Side-chain edits to a minibinder against bacterial thioredoxin

The target is a bacterial thioredoxin, a small protein that catalyzes thiol-disulfide exchange.

Target sequence: MAGPNTLEFTDENFEAEVEGAGVPVLVDFWAEWCGPCQMLGPVIDELATDFNDRARVGKLDFDAAPQTAARFGVHSIPTVILFHEGKEVDRIVGLRPKADYQKRLEALLASA

Starting binder sequence: SFIEELELILLQFEGTLRNNIDHFRMLIEALRENGPDSEADQRAFQRQVESFGKMVDHFARRLERAVERHLAQ

Here is the predicted structure of the unmutated complex.
């Protein structure tokens, strides 16, 4: 279950919420049947809280949003994709420590 | 196409399987470092085993449904 600051991204809202965002966006591609994704979930919730008004942080259900997953060539989960100015600027495949995601978000905010 | 759908399912299975194997290795290392009797690490390992079974079932069902849709044409 997503935390209170964690956004839900879907095929229907991806363009507006992610590509149309005026701040960096972190998208966690996950699924309920994915063990490593479940380990990453709380980390994503922490990042959403830490960056609440500086970046958008959210989760995208791999099974429920197949068009977006296909569009970005997401072929394994968990995969986290970072967006800046509507474009993919980085991706992290597999489960990584929180600091890896945090550093990348901070770098995008510094370059803005 | 049907063939492209099967290929995509298998590609996604392979990548997700690789991530799951890496996660198993991390959990085994935790058991090695903290001891095999670590209750927290045992529970984490058990959760991954259960999730792994669900992941395999998920991809098996996707393959089955793709074949069923094709044969119904």
């Amino acid at each position: 279950m997503a935390g209170p600051n964690t956004l839900e991204f879907t095929d229907e809202n991806f363009e507006a919420e992610v590509e149309g965002a005026g701040v960096p966006v972190l998208v966690d591609f996950w699924a309920e049947w994915c063990g490593p994704c479940q380990m990453l979930g709380p980390v994503i919730d922490e990042l959403a809280t830490d960056f609440n008004d500086r970046a958008r942080v959210g989760k995208l259900d791999f099974d429920a949003a197949p068009q977006t997953a296909a569009r970005f060539g997401v072929h394994s989960i968990p995969t986290v994709i970072l967006f800046h100015e509507g474009k993919e600027v980085d991706r992290i495949v597999g489960l990584r420590p929180k600091a890896d995601y945090q550093k990348r978000l901070e770098a995008l905010l510094a370059s803005a | 196409s049907f063939i492209e759908e099967l290929e995509l399912i298998l590609l996604q299975f392979e990548g997700t399987l690789r991530n799951n194997i890496d996660h198993f290795r991390m959990l085994i290392e935790a058991l090695r470092e903290n001891g095999p009797d670590s209750e927290a690490d045992q529970r984490a390992f058990q959760r991954q085993v259960e999730s792994f079974g669900k992941m395999v079932d998920h991809f098996a069902r996707r393959l089955e449904r793709a074949v069923e849709r094709h044969l119904a044409q």

The site centers on target W33, beside the active-site cysteines, and includes the helix carrying P36 and M39 and the loops around F62, H75 and L95. The 73-residue binder meets it with two helices. All structures and binding changes here are computational predictions, not observations. Each step edits the baseline, the best design so far.

Step 1. Q12W replaces a glutamine in binder helix 1 that lies against target F62 and H75. What happens to predicted binding is that it goes down. The model no longer places the binder with confidence, perhaps because an indole is too bulky to fit beside those rings.

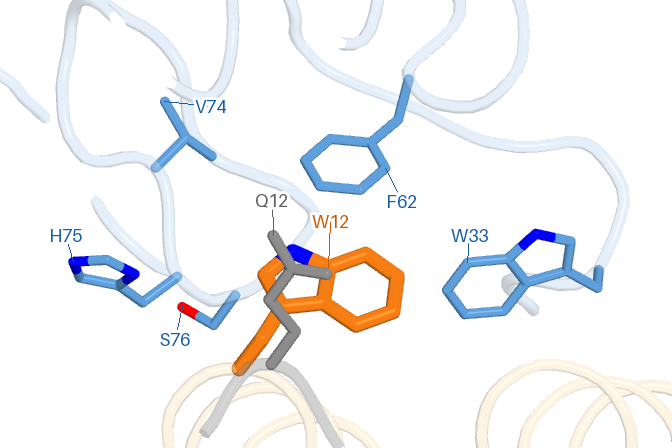
Q12W near target F62 and H75, with the old side chain in gray, the new one in orange and target residues in blue. Each close-up shows one of several predicted models, with close polar atoms joined by dashes; a bond that most other predictions lack is treated as absent in the text.

Step 2. L11T changes a helix 1 leucine that rests on target H75. Its effect on the target is a probable wash. Threonine keeps the contact, which suggests that a large hydrophobic group is not essential here.

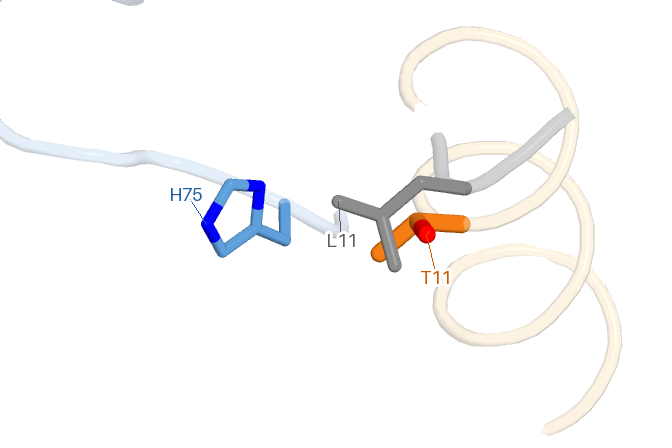
L11T beside target H75.

Step 3. S51N, F59W and R62H all fall in helix 2. Binder S51 grazes target W33 and G35, binder F59 packs against W33, and binder R62 brushes target F62. The binder bearing these edits is predicted to underperform the baseline. Its placement becomes uncertain. Crowding around W33 is plausible, but the edits cannot be judged separately here.

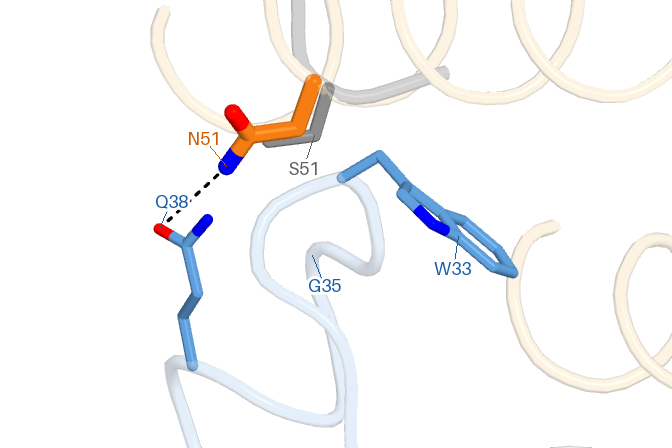
S51N near target W33, G35 and Q38.

Step 4. L11A, T16D and N19D alter helix 1, where L11 touches target H75, T16 touches target W33, and N19 hydrogen-bonds to the backbone of target I77. Predicted binding goes down sharply, and no reliable binding mode emerges. Burying carboxylates against a largely nonpolar surface is probably costly, though the shortened side chain at 11 may also contribute.

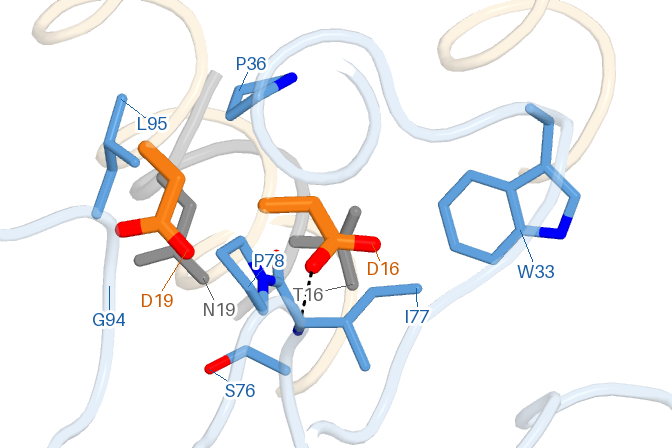
N19D and T16D near target W33, P36 and I77.

Step 5. Q12L, N19F and K54I replace the binder's polar residues at target F62 and H75, the I77 backbone, and W33, respectively. The set is a probable impairment to binding. The modelled complex is too uncertain to show which edit is responsible, but added hydrophobicity alone appears insufficient.

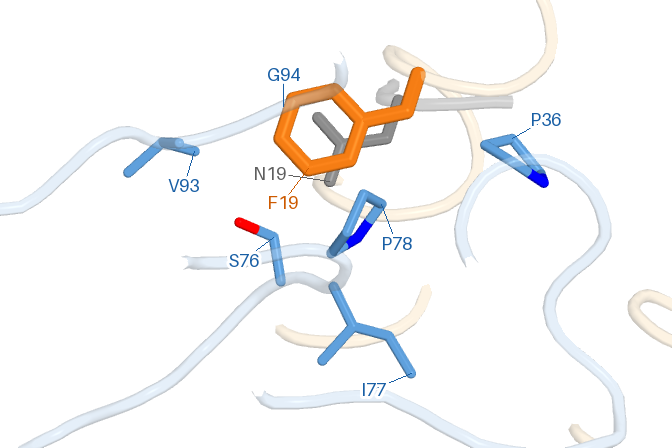
N19F near target S76, I77, V93 and G94.

Step 6. F59L removes the helix 2 phenyl ring that meets target W33. The binder bearing it is expected to underperform the baseline. It has no well-defined position on the target, possibly because leucine cannot reproduce the fit of a flat ring against the indole.

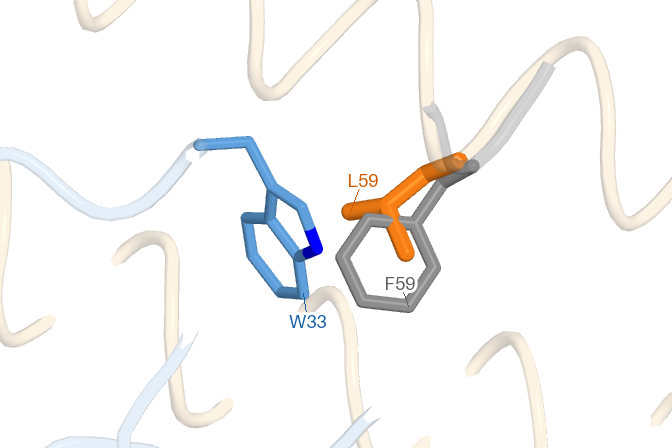
F59L beside target W33.

Step 7. S51E changes the small helix 2 residue at the edge of target W33 and G35. What happens to computed binding is that it drops. The docking becomes unreliable. A long, acidic side chain may lack room here or be repelled by nearby target E32.

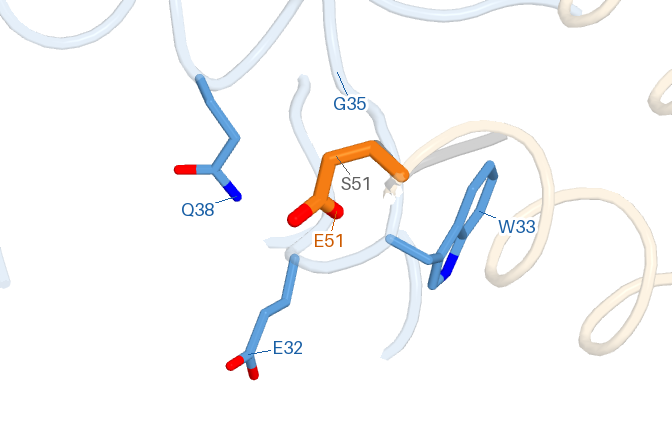
S51E near target E32, W33 and G35.

Step 8. T16S, K54R and H58F change binder residues that all contact target W33, with H58 also hydrogen-bonding to target D63. Together they are a probable impairment to binding, and the model settles on no clear arrangement. Phenylalanine cannot make the bond to D63, and serine lacks threonine's methyl group, so either loss could matter.

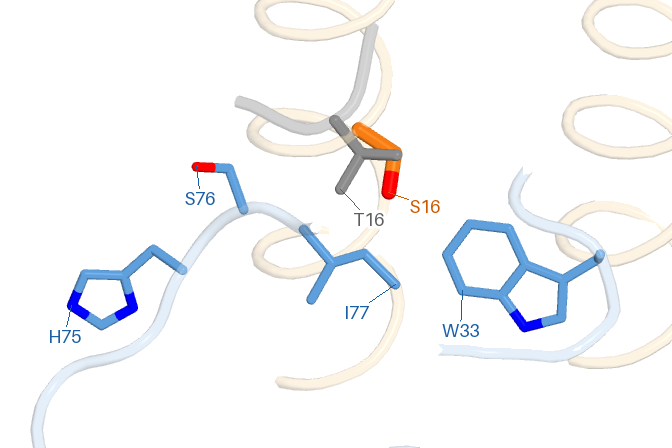
T16S near target W33 and I77.

Step 9. F59W, now alone, enlarges the binder ring that lies against target W33. This binder is predicted to fare worse than the baseline, again without a dependable placement. Since leucine also loses ground, the position seems to require a particular shape. This edit could be enough to explain step 3.

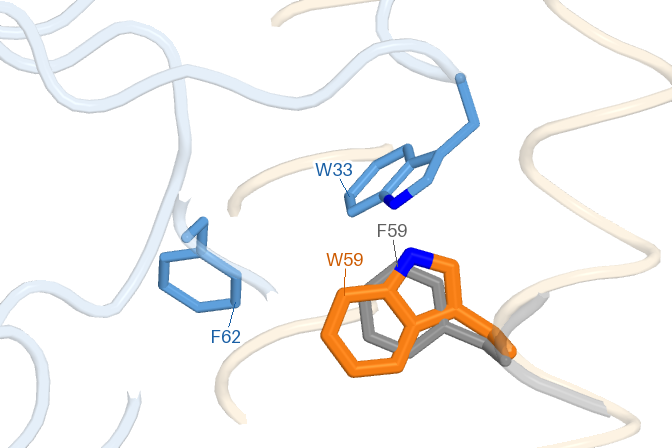
F59W near target W33 and F62.

Step 10. S38N changes a binder loop residue with no persistent target contact. Predicted binding stays put. The asparagine also remains clear of the target, consistent with a polar exchange away from the interface.

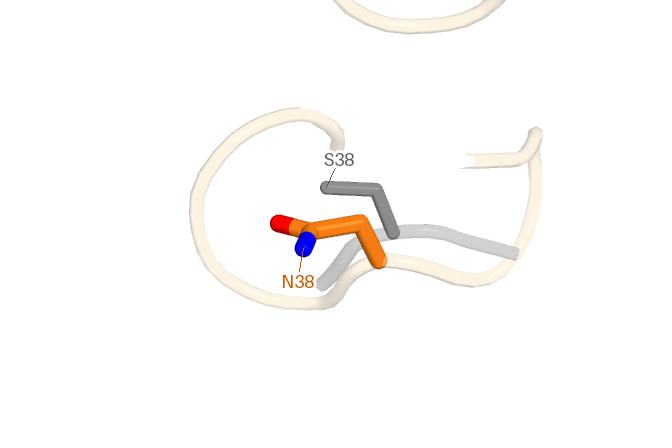
S38N, with no target residue close enough to draw.

Step 11. Q12R puts a long, cationic side chain where binder glutamine meets target F62 and H75. The result is a probable impairment to binding. The binder's position is poorly determined, and, as with tryptophan, excess size is a possible cause.

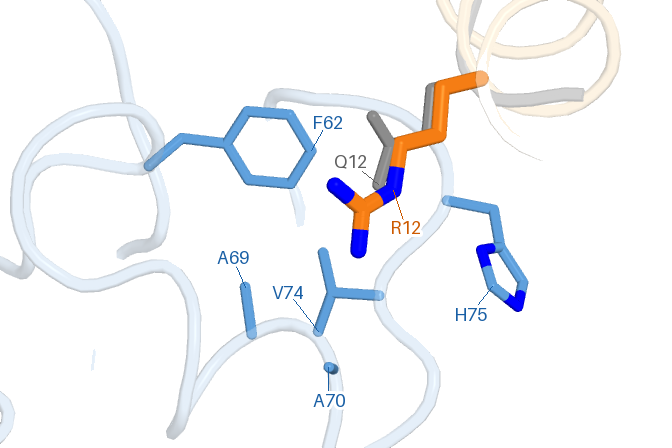
Q12R near target F62, V74 and H75.

Step 12. Q12V puts a short, branched side chain at the same contact with target F62 and H75. The binder bearing it is predicted to perform like the baseline. Valine keeps those contacts, so the glutamine amide seems dispensable. Elsewhere, binder S51 gains a hydrogen bond to the backbone of target G35, while binder K54 leaves W33. The baseline is still the starting design.

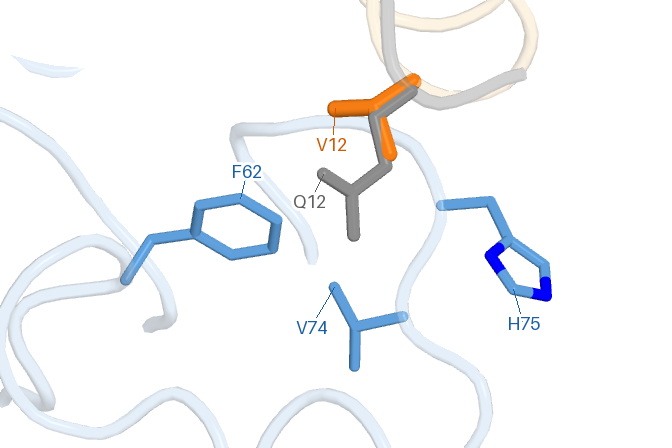
Q12V near target F62, V74 and H75.

Step 13. N19L removes the helix 1 amide that hydrogen-bonds to the backbone of target I77. What happens to predicted binding is that it goes up. Leucine packs against target S76, I77, V93 and G94, and covering this largely nonpolar patch probably outweighs the lost bond. N19L enters the baseline.

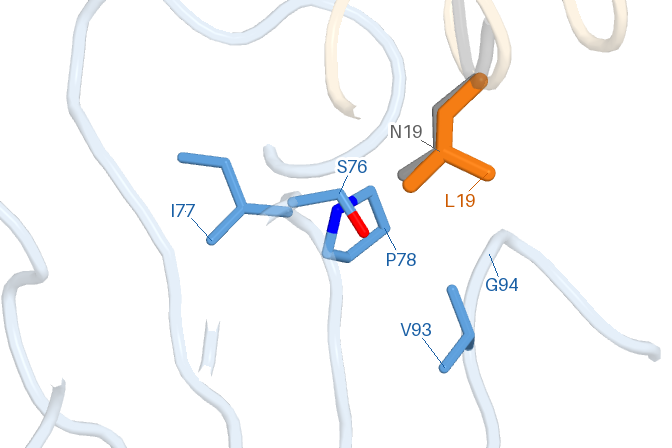
N19L near target S76, I77, V93 and G94.

Step 14. N20T, S51A and K54R come together. Binder N20 rests on target P36, S51 skims target W33 and G35, and K54 lies along W33. The combination is a probable improvement in binding, and all three edits are carried forward. T20 only grazes P36, while A51 and R54 touch the same residues as their predecessors. Binder T16 gains a hydrogen bond to the backbone of target I77, and binder M26 loses contact with target L95. The binder may have settled into a better fit, but no single edit can be credited.

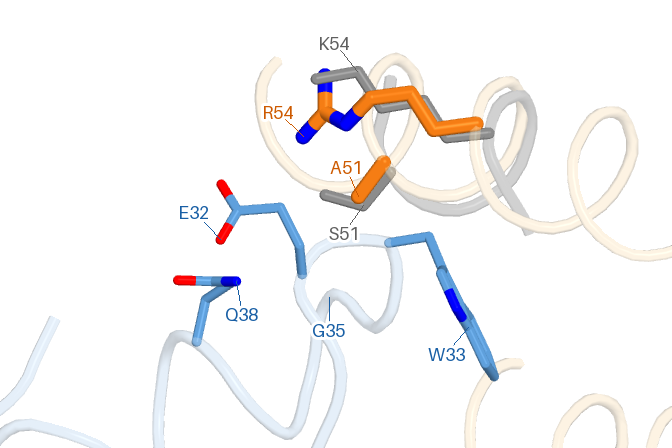
S51A and K54R near target E32, W33 and G35.

Step 15. T20F replaces the binder threonine that lightly touches target P36. The binder bearing it is predicted to fall far below the baseline. No credible docking remains. The light contact probably does not signal spare room, and a phenyl ring may collide with the target's active-site turn.

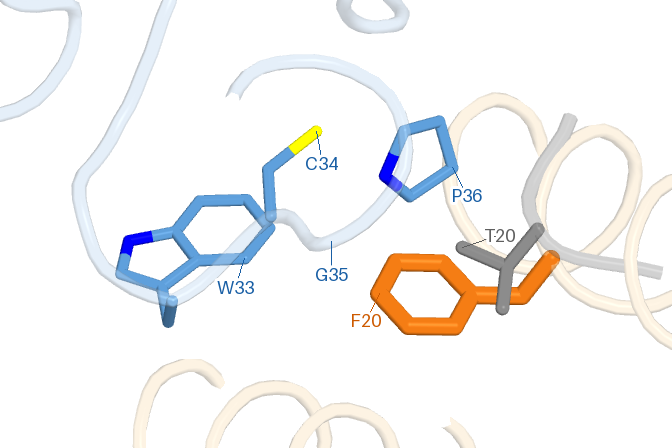
T20F near target W33, C34, G35 and P36.

Step 16. Q46M, R54K and F59Y alter helix 2, where Q46 has no lasting target contact and R54 and F59 both pack against target W33. Computed binding goes down steeply. M46 stays off the target, K54 only brushes W33, and Y59 still packs against it. Reduced cover of the indole or a poorly accommodated tyrosine hydroxyl could contribute, but the contacts do not explain so large a drop.

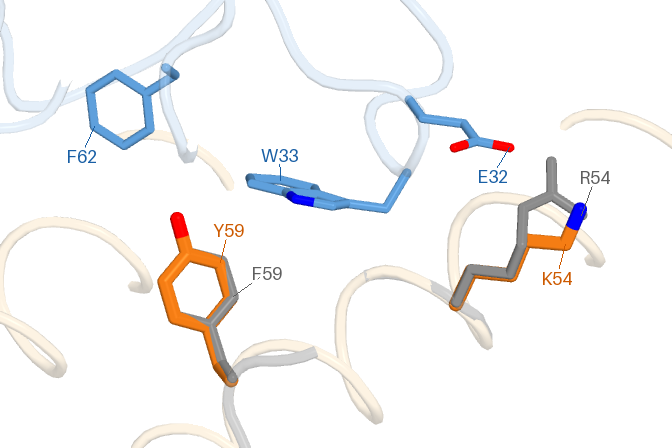
F59Y and R54K near target E32, W33 and F62.

Step 17. E50R reverses the charge of a helix 2 residue that makes no regular contact with the target. For binding, it is a probable wash. Arginine does not engage the target either, so charge here seems to matter little.

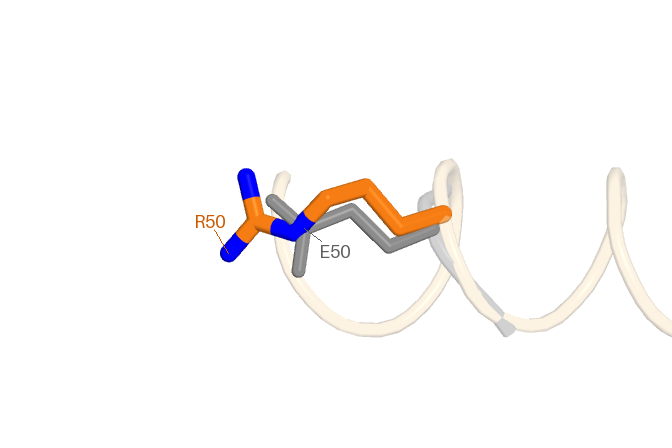
E50R, with no target residue near enough to be shown.

Step 18. L19I changes the branching of the binder residue lying on target S76, I77, V93 and G94. This binder is expected to match the baseline, which retains leucine. Isoleucine trades V93 for target P36 and keeps the other contacts, suggesting that either aliphatic shape suits the patch.

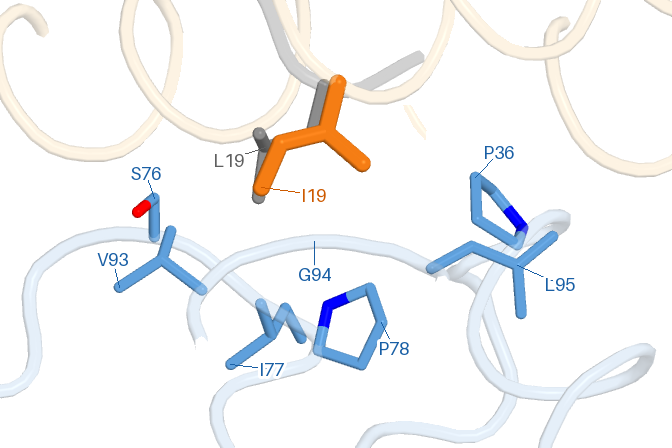
L19I near target P36, S76, I77, V93 and G94.

Step 19. H23V replaces a helix 1 histidine that touches target P36, M39 and L95. What happens to predicted binding is that it rises substantially. Valine keeps P36 and L95, while binder Q48 now packs against M39 and hydrogen-bonds to the backbone of target G35. A small nonpolar group probably suits this surface better than imidazole and may let helix 2 approach. H23V enters the baseline.

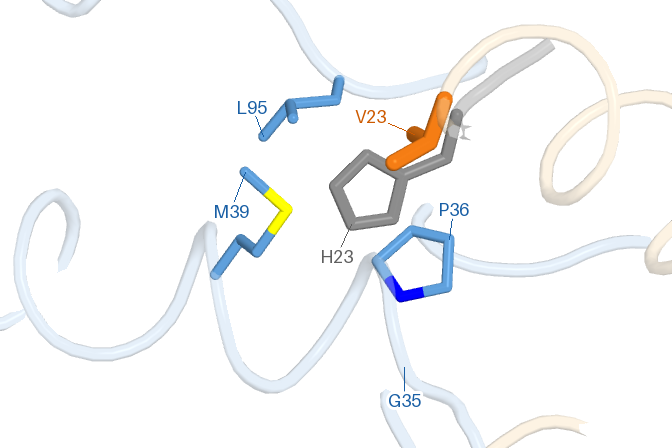
H23V near target G35, P36, M39 and L95.

The best design overall carries N19L, N20T, H23V, S51A and K54R. It is predicted to bind far better than the start, and its interface is modelled with confidence.

Final binder sequence: SFIEELELILLQFEGTLRLTIDVFRMLIEALRENGPDSEADQRAFQRQVEAFGRMVDHFARRLERAVERHLAQ

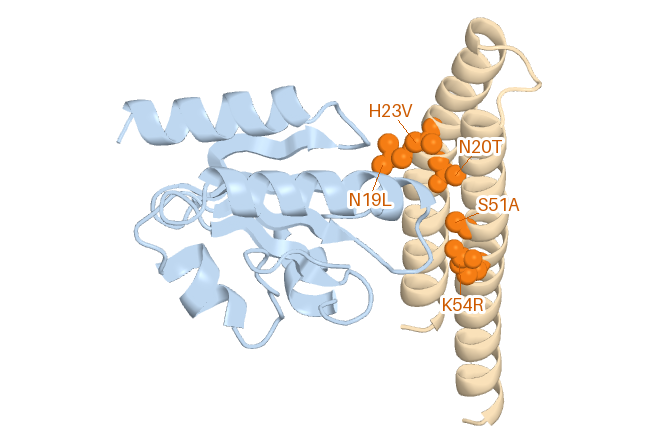
The final complex, with the target in pale blue, the binder in pale orange and side chains that differ from the start as orange spheres.

The predictions favor a binder that surrounds target W33, here with T16, R54, M55, H58 and F59. Phenylalanine is preferred at binder position 59 over leucine or tryptophan. Arginine at 54 belongs to the best design, although its effect is never isolated. Along helix 1, the predictions favor aliphatic side chains: leucine or isoleucine at 19 for the patch around target I77 and G94, and valine at 23 for target P36 and L95.

Hydrogen bonds accompany this packing, from binder T16 to the target I77 backbone, Q48 to the G35 backbone, and H58 to W33 and D63. Near target F62 and H75, modest side chains suffice, with leucine or threonine at binder position 11 and glutamine or valine at 12. The predictions disfavor tryptophan or arginine at 12, phenylalanine at 20 and glutamate at 51, and, less certainly, aspartates at 16 and 19.